The target is the MafI family immunity protein from Neisseria.

Target sequence: MKTLEKRMKALDKRIMKFGKSLEGRLDARLIESALDYIHYSERFLAFEILCTYIEDFDVRLTEQESREISFINKEFEIESTSD

Starting nanobody, numbered sequentially along its chain: EVQLLESGGGEVQPGGSLRLSCAASGFTFGIIVDSWYRQAPGKQREWVSVILLDGLTQYAESVKGRFTISRDNAKNTLYLQMSSLRAEDTAVYYCARYEKLSRYSVKKSWGQGTLVTVKP

All structures and binding outcomes described here are predicted by computation; none has been measured.

## Round 1: p.Lys100Arg

Lys100, in the nanobody's CDR3, lies against target Glu42 and forms a salt bridge with it. With arginine here, predicted binding is essentially unchanged, and the starting design remains the current lead. Arg100 makes the same contacts, suggesting that either long, positively charged side chain suits this carboxylate.

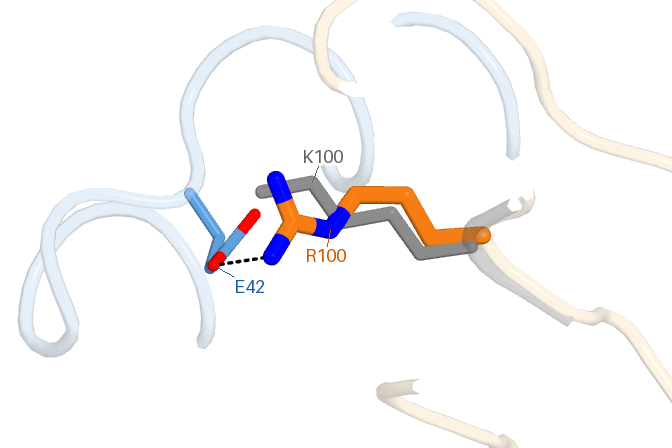
The p.Lys100Arg substitution, with the old side chain in gray, the new one in orange and target Glu42 in blue. Only one of the repeated predictions is pictured each time, with dashes for its possible hydrogen bonds; the discussion ignores those that don't recur across predictions.

## Round 2: p.Val33Phe

Val33 in CDR1, which rests on target Tyr37 and Ile49, becomes phenylalanine. The variant far outperforms the start in silico and becomes the current lead.

Phe33 meets target Tyr53, and the nanobody shifts its pose. Binder Ile32 gains target Leu45 and Ile49, framework Trp47 trades target Leu30 for Asp56, and binder Asp54 escapes the like charge of target Asp36. The larger ring probably helps both through its own packing and by reseating its neighbors.

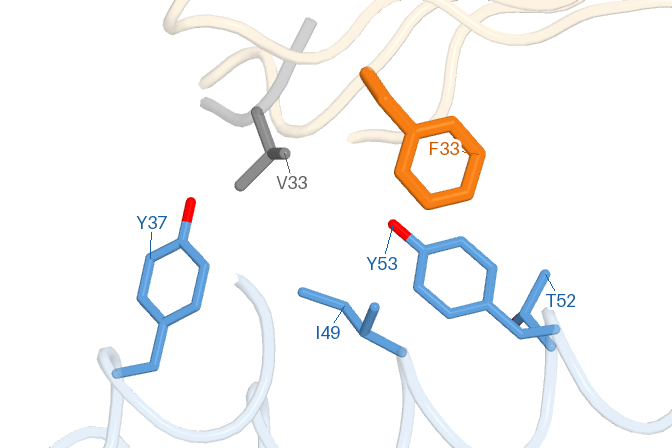
The p.Val33Phe substitution with target Tyr37, Ile49, Thr52 and Tyr53.

## Round 3: p.Tyr98Leu

Leucine replaces CDR3 Tyr98, which hydrogen-bonds to target Thr52. The variant performs on a par with the current lead in silico and is set aside. Leu98 only grazes Thr52, so the hydrogen bond seems to contribute little.

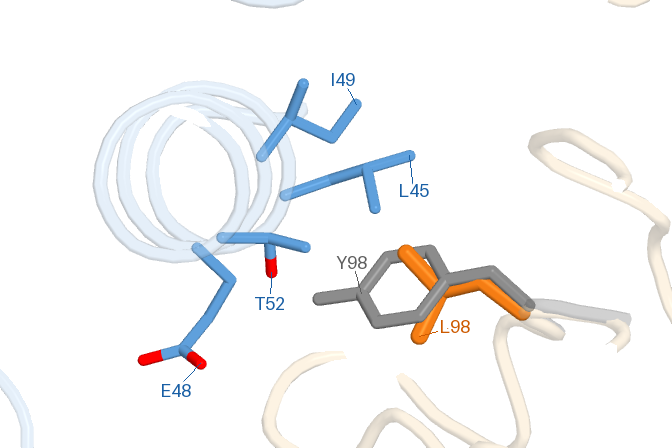
The p.Tyr98Leu substitution with target Leu45, Glu48, Ile49 and Thr52.

## Round 4: p.Tyr104Pro

CDR3 Tyr104 sits against target Phe44, Phe76, Glu79 and Ser80 and hydrogen-bonds to Glu79. With proline in its place, the nanobody is predicted to bind far worse, so tyrosine stays. Pro104 makes no lasting contact, and binder Lys100 loses its packing against target Glu42. Proline probably both vacates the site and distorts the loop by restricting its backbone.

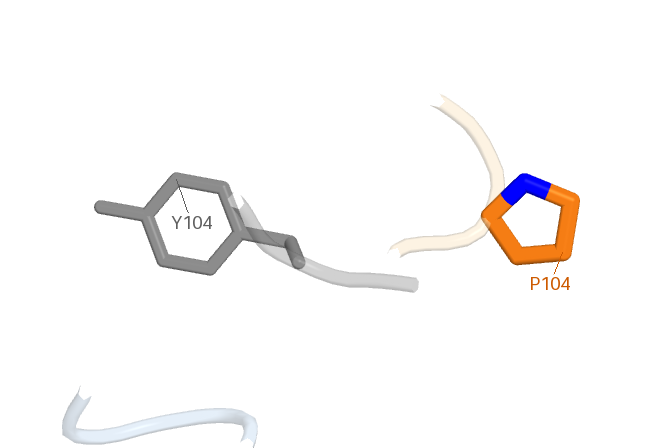
The p.Tyr104Pro substitution, with the old binder superimposed on the new pose.

## Round 5: p.Tyr104Leu

The same tyrosine, with its ring packing and its bond to target Glu79, now becomes leucine. Predicted binding holds level, and the current lead stands. Leu104 keeps contact with target Phe44 and Ser80 but loses Phe76 and Glu79. A hydrophobic side chain can apparently serve here without a ring or a hydrogen bond.

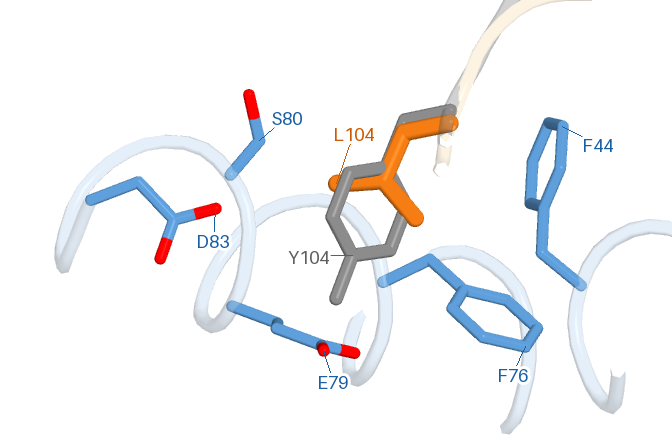
The p.Tyr104Leu substitution with target Phe44, Phe76, Glu79 and Ser80.

## Round 6: p.Tyr104Gln

Glutamine takes the place of binder Tyr104 beside target Phe44, Phe76, Glu79 and Ser80. This variant underperforms in silico and is dropped. Gln104 touches only Phe44. Its polar amide is probably a poorer partner for that ring than leucine is, and it gains no hydrogen bond in return.

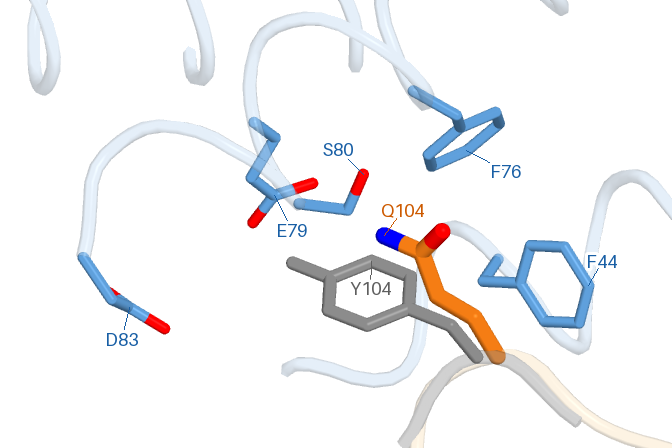
The p.Tyr104Gln substitution with target Phe44, Phe76, Glu79 and Ser80.

## Round 7: p.Leu56Tyr

Leu56 in CDR2, lying against target Arg29 and Leu30, becomes tyrosine. The variant is predicted to bind better and takes over as the current lead.

Tyr56 preserves that packing and adds a hydrogen bond to target Asp27. Elsewhere, binder Asp54 gains a salt bridge with target Arg29, and binder Tyr98 settles against target Thr52. Tyrosine likely suits the site because it offers a packing surface and a hydrogen-bond donor together.

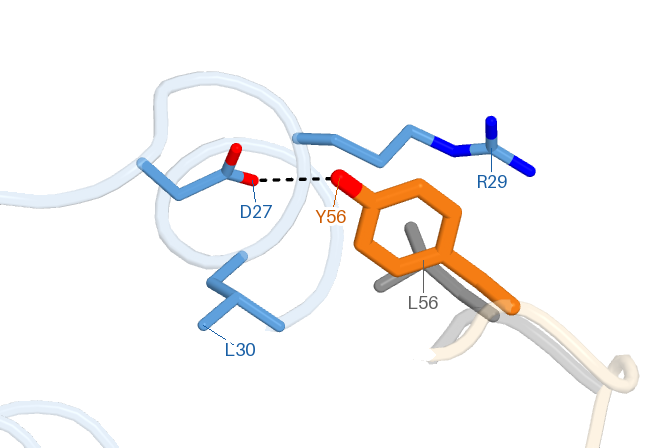
The p.Leu56Tyr substitution with target Asp27, Arg29 and Leu30.

## Round 8: p.Tyr104Lys

Binder Tyr104 now contacts target Phe44, Glu79 and Ser80, still hydrogen-bonding to Glu79. Exchanging it for lysine makes no clear difference in silico, and tyrosine is retained. Lys104 gives up the packing but forms salt bridges with target Glu79 and Asp83, while several other contacts rearrange. Charge pairing may compensate for the missing ring.

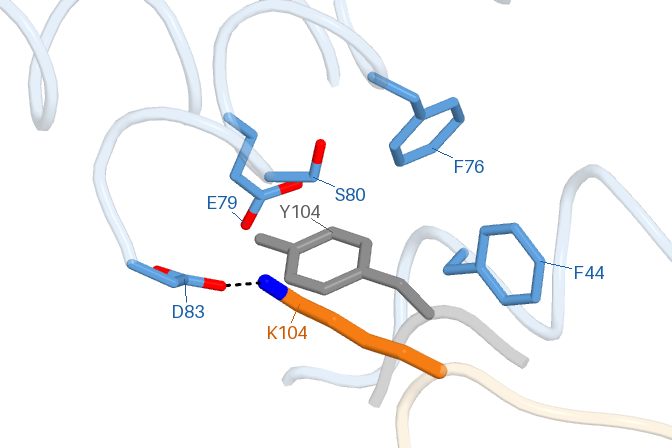
The p.Tyr104Lys substitution with target Phe44, Glu79, Ser80 and Asp83.

## Round 9: p.Tyr56Trp and p.Tyr104Phe

Two binder tyrosines change together: Tyr56, hydrogen-bonded to target Asp27, and Tyr104, hydrogen-bonded to target Glu79. The pair underperforms the current lead in silico and is not kept.

Trp56 lies against target Asp27, Arg29 and Leu30, and Phe104 against target Phe44, Phe76, Glu79 and Ser80, but both hydrogen bonds disappear. Their loss is a plausible cause, though neither substitution can be singled out.

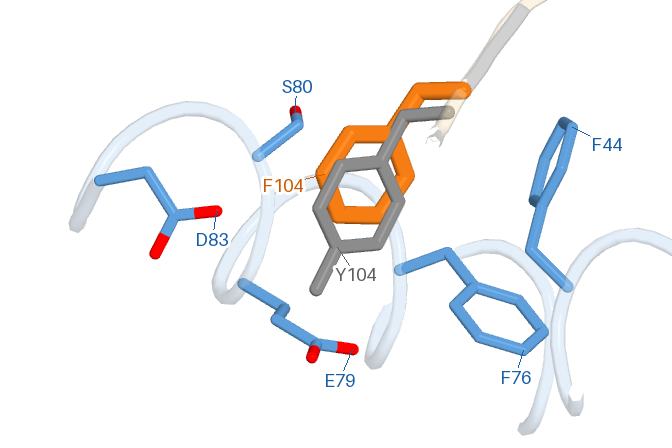
The p.Tyr104Phe substitution with target Phe44, Phe76, Glu79 and Ser80.

## Round 10: p.Tyr56Glu and p.Arg103Ser

Glutamate replaces binder Tyr56, which contacts target Asp27, Arg29 and Leu30, and serine replaces CDR3 Arg103, which sits near the like charge of target Arg43. Predicted binding is far worse, and both are discarded.

Glu56 forms a salt bridge with Arg29 but brings negative charge close to Asp27, and binder Asp54 loses its own bridge to Arg29. Ser103 hydrogen-bonds to target Glu42. Repulsion and lost packing at binder position 56 may be responsible, although the serine's share is unknown.

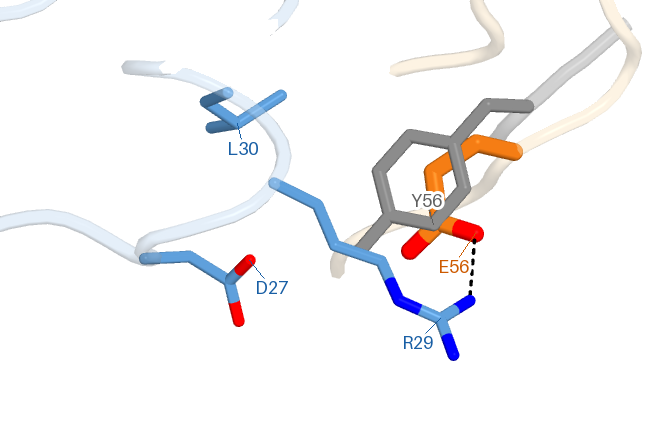
The p.Tyr56Glu substitution with target Asp27, Arg29 and Leu30.

## Round 11: p.Tyr98Phe and p.Lys107Leu

In CDR3, Tyr98 rests on target Thr52, while Lys107 has no stable partner on the target. With phenylalanine and leucine in their respective places, the variant outperforms the current lead in silico, and both substitutions are carried forward.

Phe98 fits against target Glu48, Ile49 and Thr52, whereas Leu107 makes no lasting contact. Removing the hydroxyl may let the ring sit more snugly on this helix, but an indirect contribution from Leu107 cannot be excluded.

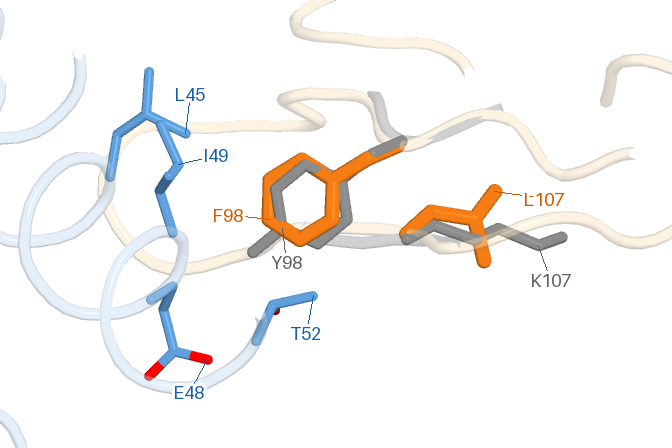
The p.Tyr98Phe and p.Lys107Leu substitutions with target Leu45, Glu48, Ile49 and Thr52.

## Round 12: p.Ile32Trp and p.Phe98Tyr

CDR1 Ile32, nestled among target Tyr37, Leu45 and Ile49, becomes tryptophan, while binder Phe98, on target Glu48, Ile49 and Thr52, reverts to tyrosine. The combination is predicted to bind far worse and is dropped.

Trp32 finds no stable contact, and Tyr98 loses Glu48. The indole may be too bulky for the space that isoleucine fills, and the reversion may add to the cost.

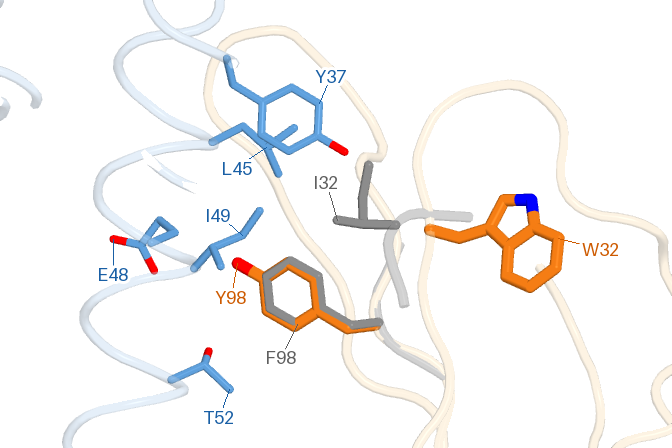
The p.Ile32Trp and p.Phe98Tyr substitutions with target Tyr37, Leu45, Glu48, Ile49 and Thr52.

## Round 13: p.Gln58Ser

Gln58 in CDR2, which hydrogen-bonds to target Asp27, is shortened to serine. In silico the variant roughly matches the current lead, which stays in place. Ser58 also bonds to Asp27, suggesting that a polar group matters more here than length.

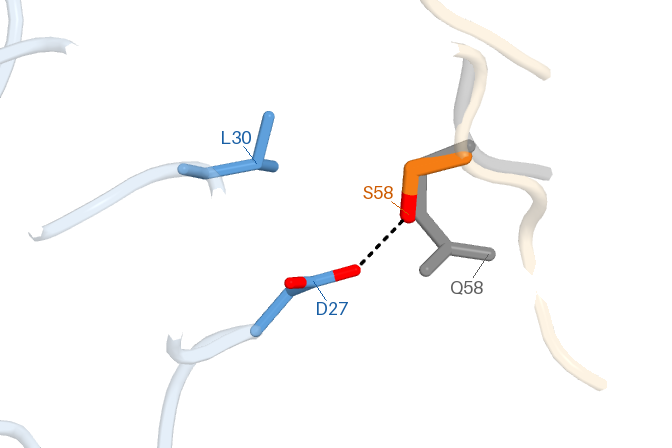
The p.Gln58Ser substitution with target Asp27 and Leu30.

## Round 14: p.Leu53Pro and p.Tyr104Arg

Proline replaces CDR2 Leu53, which has no persistent target contact, and arginine replaces binder Tyr104 against target Phe44, Glu79 and Ser80. The resulting nanobody is predicted to bind worse, and neither substitution is kept.

Arg104 contacts target Phe44 and Phe76, hydrogen-bonds to the Phe76 backbone and forms a salt bridge with Glu79. Pro53 stays off the target, while binder Phe98 and Val106 lose packing around target Glu48. That loosening may outweigh the arginine's new contacts, and either substitution could cause it.

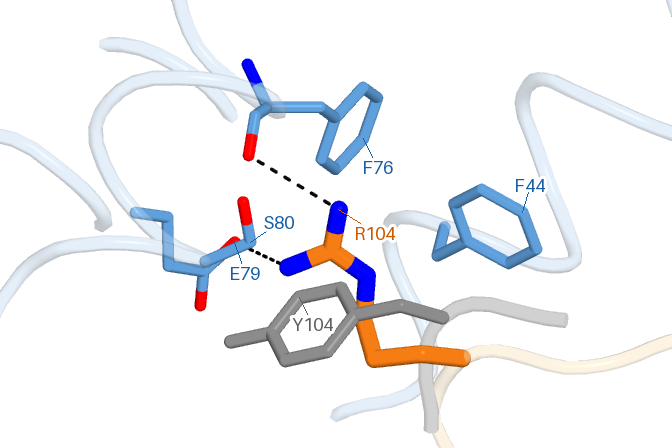
The p.Tyr104Arg substitution with target Phe44, Phe76, Glu79 and Ser80.

## Round 15: p.Leu101Arg

CDR3 Leu101, which does not consistently touch the target, becomes arginine. Predicted binding is about the same, so leucine remains. Arg101 finds no partner either, which probably explains why the added charge matters so little.

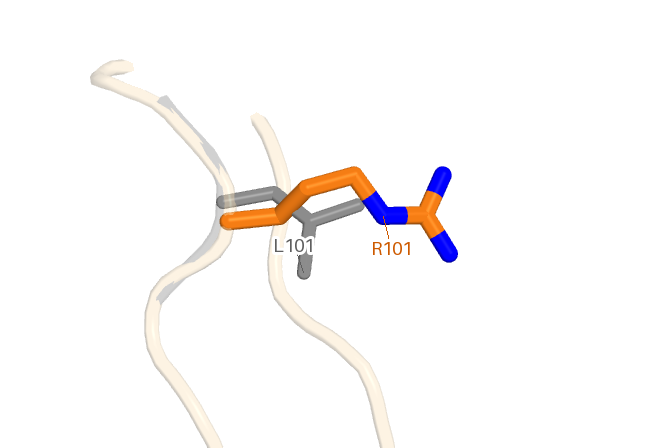
The p.Leu101Arg substitution in close-up.

## Round 16: p.Tyr56Gln

Binder Tyr56, bonded to target Asp27 and resting on Arg29 and Leu30, changes to glutamine. The variant underperforms in silico and is set aside. Gln56 merely brushes target Arg29, Leu30 and Ser33, with no bond to Asp27. A flexible amide apparently cannot replace the reach and packing surface of tyrosine.

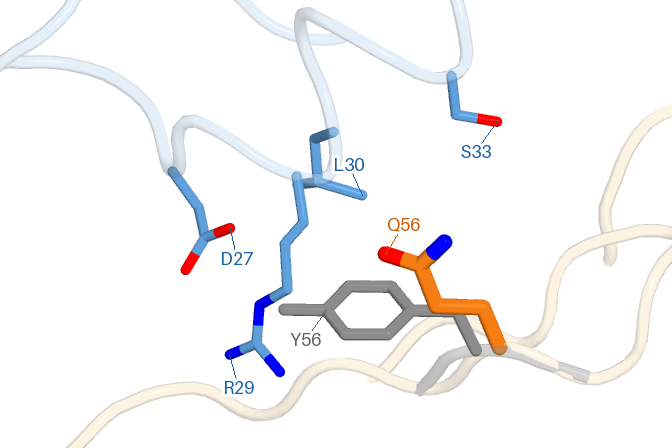
The p.Tyr56Gln substitution with target Asp27, Arg29, Leu30 and Ser33.

## Round 17: p.Phe98Trp

Binder Phe98, seated on target Glu48, Ile49 and Thr52, is enlarged to tryptophan. This variant underperforms in silico by a wide margin, so phenylalanine stays. Trp98 retains only Thr52, and binder Val106 also loses Glu48. Since leucine is tolerated with little contact in an earlier background, excess bulk seems a likelier cause than lost contact alone.

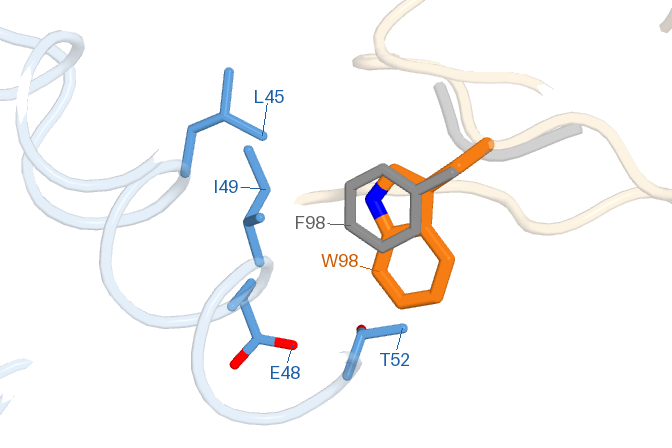
The p.Phe98Trp substitution with target Leu45, Glu48, Ile49 and Thr52.

## Round 18: p.Asp54Glu and p.Lys100Asn

CDR2 Asp54, now only skimming target Arg29, becomes glutamate. CDR3 Lys100, which lies against target Glu42 and Leu45 and pairs with the Glu42 charge, becomes asparagine. Together they leave predicted binding about level and are not adopted.

Glu54 hydrogen-bonds to target Ser33, Asn100 keeps only Leu45, and binder Arg103 gains a salt bridge with target Asp83. Gains and losses may cancel, or the Glu42 bridge may be worth little.

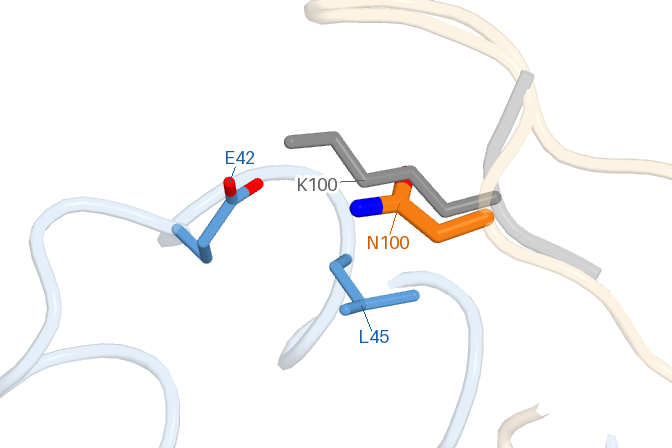
The p.Lys100Asn substitution with target Glu42 and Leu45.

## What the predictions favor

The best design overall comes from round 11. It carries p.Val33Phe, p.Leu56Tyr, p.Tyr98Phe and p.Lys107Leu, and is predicted to bind far better than the start.

Final sequence: EVQLLESGGGEVQPGGSLRLSCAASGFTFGIIFDSWYRQAPGKQREWVSVILLDGYTQYAESVKGRFTISRDNAKNTLYLQMSSLRAEDTAVYYCARFEKLSRYSVLKSWGQGTLVTVKP

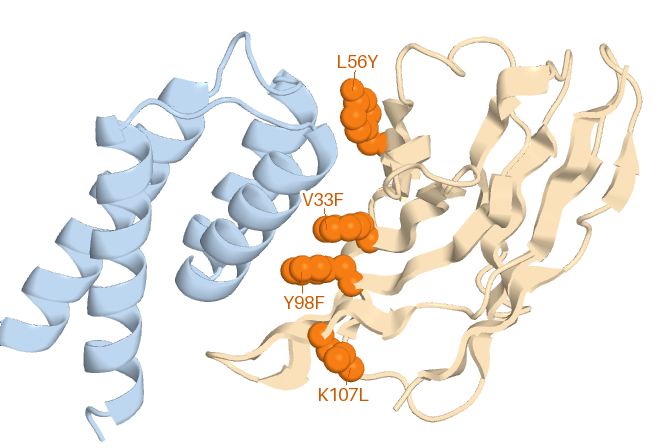
The final complex, with the target in pale blue, the binder in pale orange and side chains that differ from the start as orange spheres.

The predictions favor hydrophobic side chains of well-matched size around target Ile49. Binder Phe33, the source of the largest predicted gain, covers target Ile49, Thr52 and Tyr53, accompanied by binder Ile32 and Phe98. Nearby, binder Tyr37, Trp47 and Lys108 engage target Asp56, though no round varies them.

At binder position 56, the preferred residue is tyrosine, which lies on target Arg29 and Leu30 while bonding to Asp27. Binder position 104 appears to need either hydrophobic packing against target Phe44, from tyrosine or leucine, or charge pairing with target Glu79 and Asp83, from lysine. Binder positions 58, 100 and 101 tolerate the substitutions tried.

The predictions argue against tryptophan at binder position 98, proline at 104, and glutamine at 56 or 104. Tryptophan at 32 and an acidic residue at 56 also look unfavorable, although that evidence comes only from paired substitutions, as does the doubt over Trp56, Pro53, Phe104 and Arg104.